# Editing a minibinder against a DUF3558 protein

The target was the DUF3558 domain-containing protein from Antrihabitans stalactiti.

Target sequence: MRSGGLVRILRVAFPRSRRASLLLLAIGIAGCGGNGDSSVAVSAAPAAATHLTLGPCNSAADSEVVTATGVSTLTRVVTSPIGCQWEAGPASNLTVVRTWWYRGTSIEVERSHDLAARQQVADVKVGSLNGFSARVGADRCEVYLADVPDVVSWSVEFAGPPHADACDAATGLAQLSVDRGAQ

Starting binder: MKDEKLKEISKEFRVVDVVRHYTKNGEAKLFLKLSKDNEVFYFDLSTGKLYTSEEFEKFLEETSE

This is the structural model for those sequences.
């Protein structure tokens, strides 16, 4: 441990890879939703995803965070109505697990932030919710889910060689949130 | 009040990180590091005060050893 009175500080490991390929987003005819083509019998407004009802820490217990990551020394250091953070290890080299609940934003906004800064963004689906993951190797992953009109995130960053894949851990925690919030 | 302010913050800001600062008395204060429009802010989790980057640097200088 260190002496009191010392500041420190974080660093978020921003992947230095660059060259997020922003150009492809504009080409996608993804919004090719022919709205109004309801030959399938129904107006095609995308069904508003059922808004999750989430409890503290987006409905994950401390023990479940430990189980998902395999890091038994994780302790919760932030508890708030918008999310929680757990940490393990010395302040200079922390394993960190985070969950946040962003109100009134969209998955497209969150994706654009990560595409500008991250190298490995992939679509995911957890339960009925669509979203994306942003990965750095096996040791860091963020998962963002569209809980319209909100976004729920889980992220895992291991301090050293991970015992498990970070995206598997983050997705597993997101699954807990979805399973419990859908009730 | 702090909780409601955090809910409003969740509408406009991204949480980038959690920052620790140890004061002269050895107390650990926690802040959310926030981003909005490429600007950085810090939210004191104990008091609910939102700092600009410049205010935060001054706070660190005044409360550090």

Every structure and binding outcome here was computed, and none was measured.

## Y22I

We begin on the binder's first strand, where Y22I replaced a tyrosine resting against the target's G5. Given this edit, the design was expected to bind about as well as the template, meaning the best design so far, here the starting binder. The isoleucine found no lasting partner, which suggests the contact was dispensable. The template stayed.

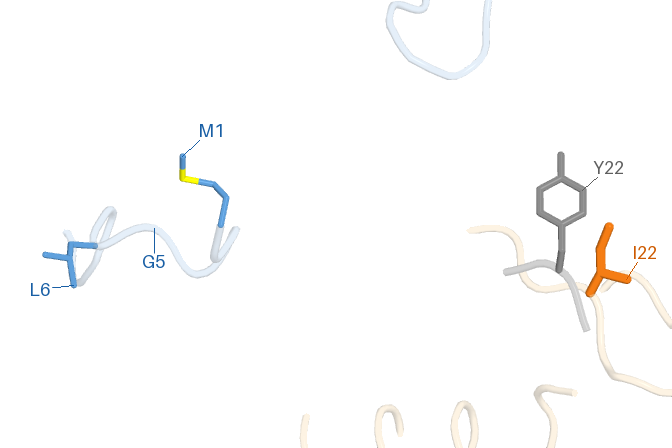
Y22I near the target's M1, G5 and L6, with the old side chain gray, the new one orange and target residues blue. The close-ups each come from a single predicted structure, whose polar contacts are dashed; the text goes by what most predictions agree on, which may be fewer bonds.

## L6R

In the first helix, L6R replaced a leucine lying against the target's P81 and I82. The prediction was greatly impaired binding, and the edit was dropped. No reliable placement of the binder emerged. Those two nonpolar residues probably made poor partners for a charged side chain.

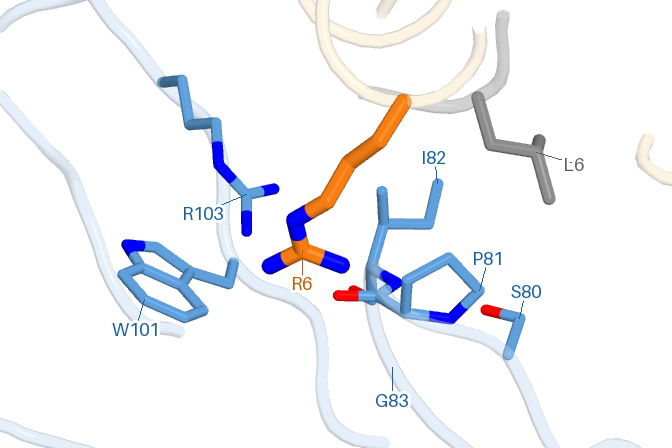
L6R, overlaid on the earlier pose, near the target's P81, I82, W101 and R103.

## K7L

Next door, K7L replaced a lysine that touched the target's R103, putting two positive charges close together. Carrying this edit, the binder was predicted to bind far better and became the template.

L7 packed against the target's P81 and made a backbone hydrogen bond to R103. As the pose shifted, the binder's V15 reached the target's I82, although its S10 lost a backbone hydrogen bond to R103 and its K11 now sat near that arginine's charge. Trading repulsion at position 7 for nonpolar packing likely outweighed those costs.

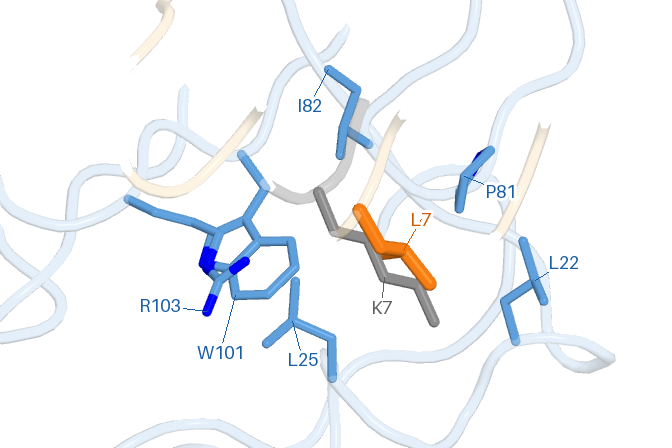
K7L beside the target's P81, I82, W101 and R103.

## V18I

Back on the first strand, V18I enlarged a valine nestled against the target's V78, Q85 and W100. This design was expected to fall short of the template and was set aside. Isoleucine kept the same partners, but the pose moved and the binder's V15 lost the target's I82. With these neighbors, the extra bulk may have disturbed the fit.

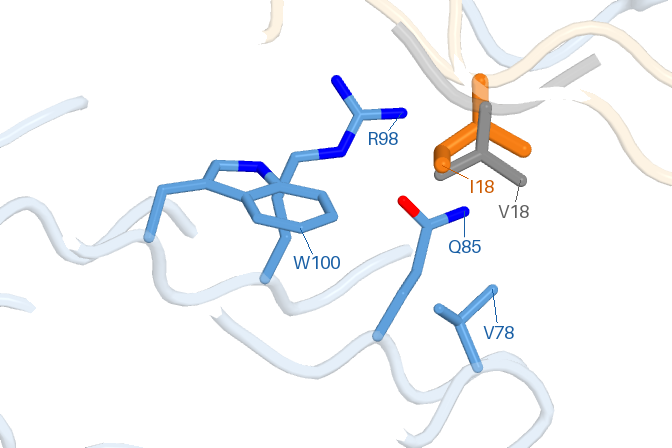
V18I among the target's V78, Q85, R98 and W100.

## E4Y, L7I, D17I and L32Y

Now consider E4Y, L7I, D17I and L32Y together. The binder's E4 had no stable contact, L7 met the target's P81 and R103, D17 formed a salt bridge with its R98, and L32, on the second strand, touched its W100.

Modelled binding was severely impaired, so the template stood. Without a dependable pose, there were no new contacts to read. Removing the charge opposite R98 was a plausible cost, but no edit was isolated.

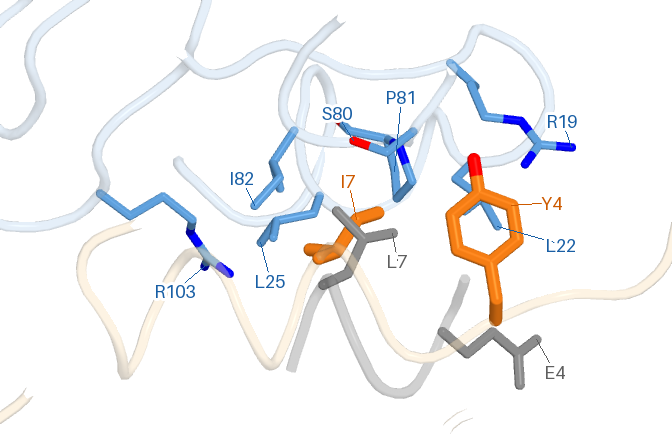
L7I and E4Y, overlaid on the earlier pose, near the target's S80, P81, I82 and R103.

## D3E, L7I, V15A and K33L

This design combined D3E, L7I, V15A and K33L. The binder's D3 and L7 both touched the target's P81, V15 lay against its I82 and W100 with a backbone hydrogen bond to Y102, and K33 had no regular partner.

With these edits, the binder was much weaker than the template in predicted binding and was discarded. E3 and I7 still reached P81, but I7 touched R103 without the backbone hydrogen bond, and A15 lost I82. The smaller alanine may have loosened the packing, and isoleucine generally suits helices less well than leucine.

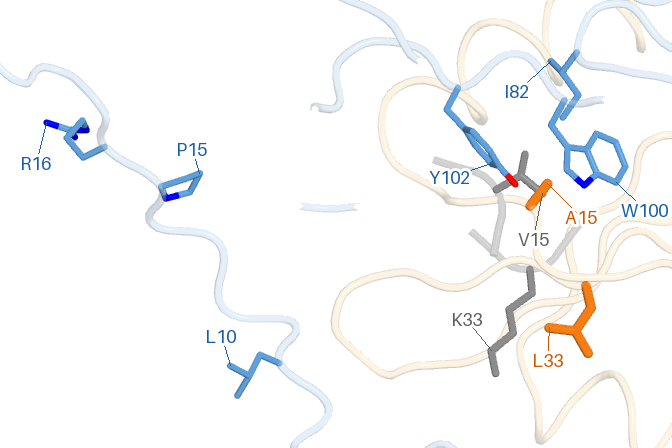
V15A and K33L near the target's I82, W100 and Y102.

## K11E, R14Q, V16A and L60D

Then came K11E, R14Q, V16A and L60D. The binder's K11 lay against the target's R103, while R14 formed a salt bridge with E110, hydrogen-bonded to H113 and touched Y102. Neither V16 nor L60 held a contact.

The design was expected to bind less well than the template, which remained. E11 gained a salt bridge to R103. Q14 gave up the target's E110 and H113, instead meeting its R16 and the backbone of R103, and A16 grazed its A13. Losing the arginine's partners may have outweighed the new charge pair, though the other edits could have contributed.

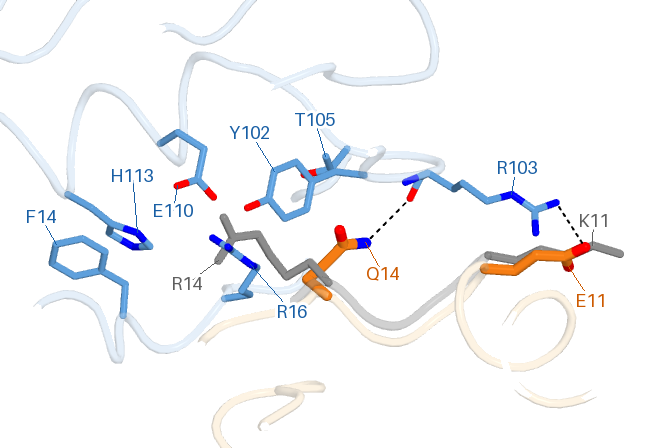
R14Q and K11E near the target's R16, Y102, R103, E110 and H113.

## K33E

K33E reversed a charge on the second strand that had no lasting target contact. Computed binding was essentially unaltered, and the edit was not kept. E33 only brushed the target's A13, consistent with a peripheral position. The binder's R14 lost its hydrogen bond to the target's H113 at little apparent cost.

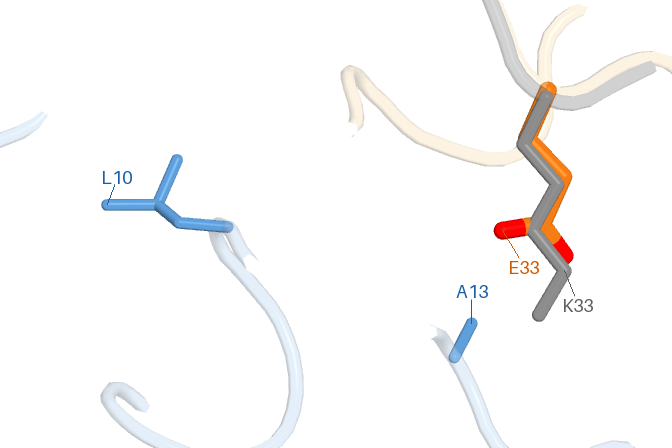
K33E beside the target's L10 and A13.

## L6H, R20V, K33R and E65M

Take L6H, R20V, K33R and E65M. The binder's L6 covered the target's P81 and I82, and R20 formed a salt bridge with its E87. K33 and E65 had no stable partners.

Carrying these edits, the binder was predicted to bind far worse than the template and was dropped. It could not be placed reliably. A more polar residue at position 6 and the loss of the charge at 20 were both reasonable suspects.

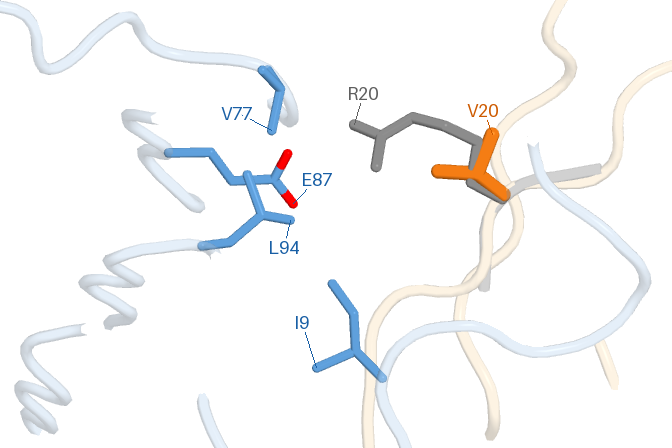
R20V, overlaid on the earlier pose, near the target's I9, V77, E87 and L94.

## V15P, V18I, L32I and S35E

V15P, V18I, L32I and S35E all fell on the strands. The binder's V15, V18 and L32 shared the target's W100, with V15 also meeting I82 and Y102, and V18 meeting V78 and Q85. S35 made no consistent contact.

Given these edits, the design was expected to surpass the template in binding, and it took over that role, with K7L retained. P15, whose backbone nitrogen cannot donate a hydrogen bond, lost the bond to the target's Y102 but packed against I82, W100 and Y102. I18 and I32 kept their predecessors' partners, and E35 stayed free.

Remember that V18I alone had lowered predicted binding. Either the reshaped neighbors accommodated it, or the other edits more than covered its cost.

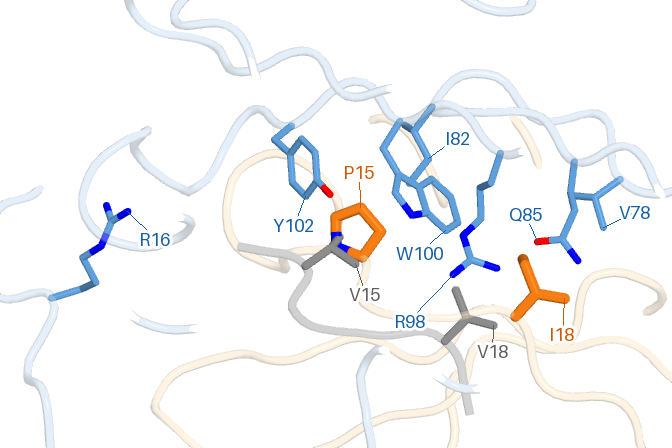
V18I and V15P against the target's V78, I82, Q85, W100 and Y102.

## S53A

On the second helix, S53A changed a serine with no persistent target contact. The calculation showed about the same binding, so the template held. Alanine made no contact either, which probably explains the tolerance.

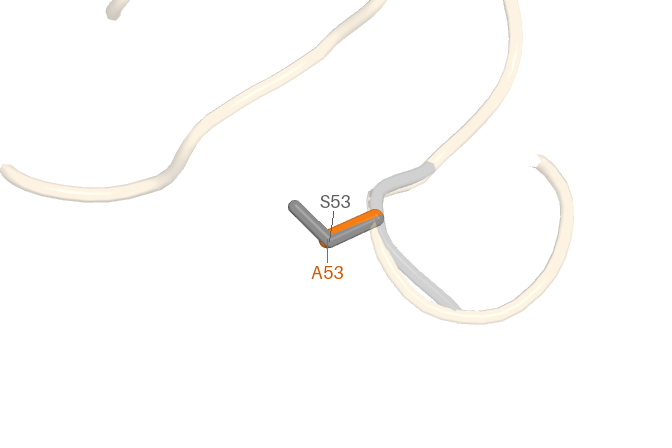
S53A, with the old binder overlaid on the new pose and no target residue near enough to draw.

## K11W, D17I, K33N and D37L

Here the edits were K11W, D17I, K33N and D37L. The binder's K11 touched the target's R103 and D17 paired with its R98, while K33 and the loop residue D37 had no regular partners.

Relative to the template, this binder was greatly impaired in predicted binding and was not retained. No trustworthy pose emerged. Both designs containing D17I ended this way, hinting that the salt bridge mattered, although the bulky tryptophan could also have interfered.

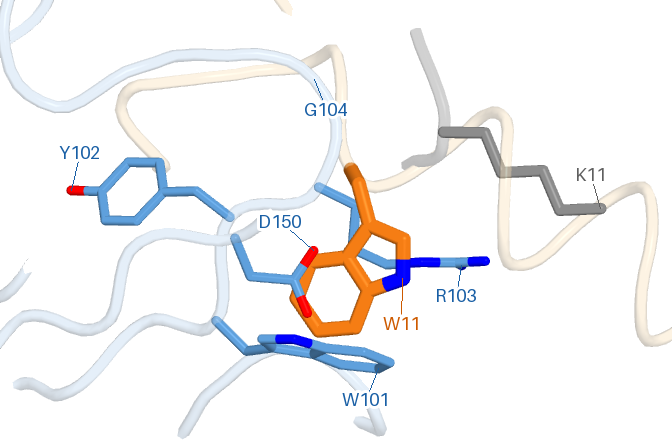
K11W, overlaid on the earlier pose, near the target's W101, Y102, R103 and G104.

## Y42F

Y42F removed a hydroxyl from a third-strand residue that did not engage the target. The design was expected to roughly equal the template in binding, and the tyrosine stayed. Phenylalanine also remained off the interface, so the hydroxyl apparently contributed little.

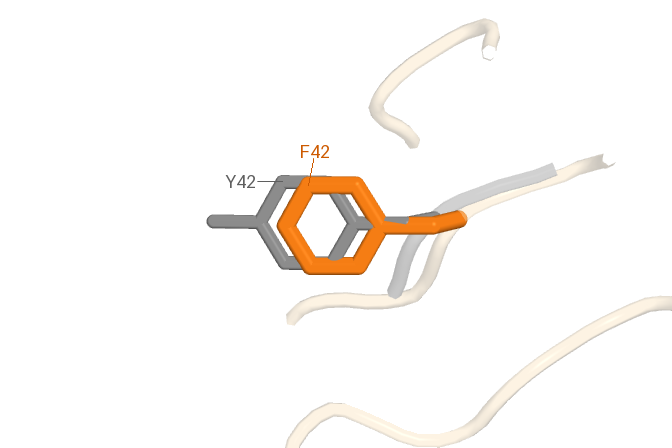
Y42F, with no target residue near enough to draw.

## P15L, I18T, I32L and E35I

Back at the strand cluster, the edits were P15L, I18T, I32L and E35I. The binder's P15, I18 and I32 surrounded the target's W100, with P15 also on I82 and Y102, and I18 on V78 and Q85. E35 had no partner.

The prediction was sharply impaired binding, leaving the template in place. L15 and L32 touched only W100, and T18 hydrogen-bonded to the target's Q85 and R98 but lost V78. The binder's S10 also left I82, while its L30 reached the target's V77. The new contacts seemingly could not replace the lost nonpolar packing.

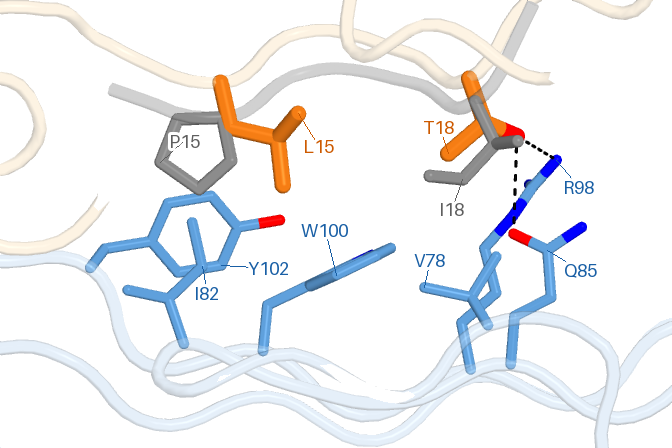
I18T and P15L near the target's V78, I82, Q85, R98, W100 and Y102.

## L6K, L7N, I32L and E35Q

Now take L6K, L7N, I32L and E35Q. Both helix leucines lay on the target's P81, with L6 also meeting I82 and L7 bonding to R103. The binder's I32 touched the target's W100, and E35 was free.

With these edits, the binder was modelled to bind far worse than the template and was set aside. K6 kept only P81, N7 had no stable contact, and the binder's D3 and K11 lost their partners. Gains along the strands, including L32 on the target's I82, apparently did not compensate. The polar replacements probably loosened the first helix from the target.

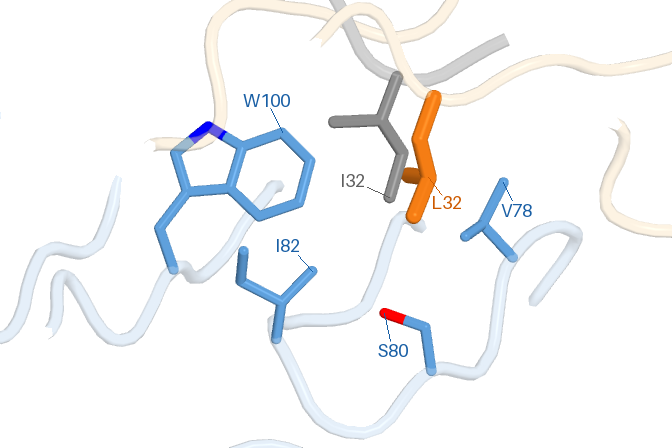
I32L beside the target's V78, S80, I82 and W100.

## What the predictions favored

The best design overall carried K7L, V15P, V18I, L32I and S35E. It had a confidently modelled interface and was predicted to bind far better than the starting binder.

Final binder: MKDEKLLEISKEFRPVDIVRHYTKNGEAKLFIKLEKDNEVFYFDLSTGKLYTSEEFEKFLEETSE

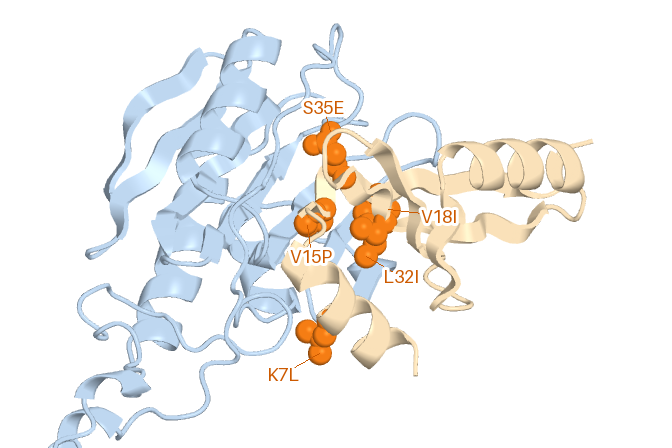
The whole final complex, with the target pale blue, the binder pale orange and side chains that differ from the start as orange spheres.

So what did this target want? The predictions favored leucines at binder positions 6 and 7, over the target's P81 and I82 patch, with K7L the only gain traced to a single edit. They also favored a nonpolar cluster around the target's W100, best supplied by the binder's P15, I18 and I32 as a set.

Around that core, the best design kept complementary charges: the binder's R14, D17 and R20 opposite the target's E110, R98 and E87, respectively. That evidence was less direct, since each was changed only alongside other edits. Single edits at binder positions 22, 33, 42 and 53 made little predicted difference.

The predictions argued against charged or polar replacements for the two helix leucines, against isoleucine at 18 on its own, and against combinations that removed those salt bridges or gave up packing on the target's V78 and I82.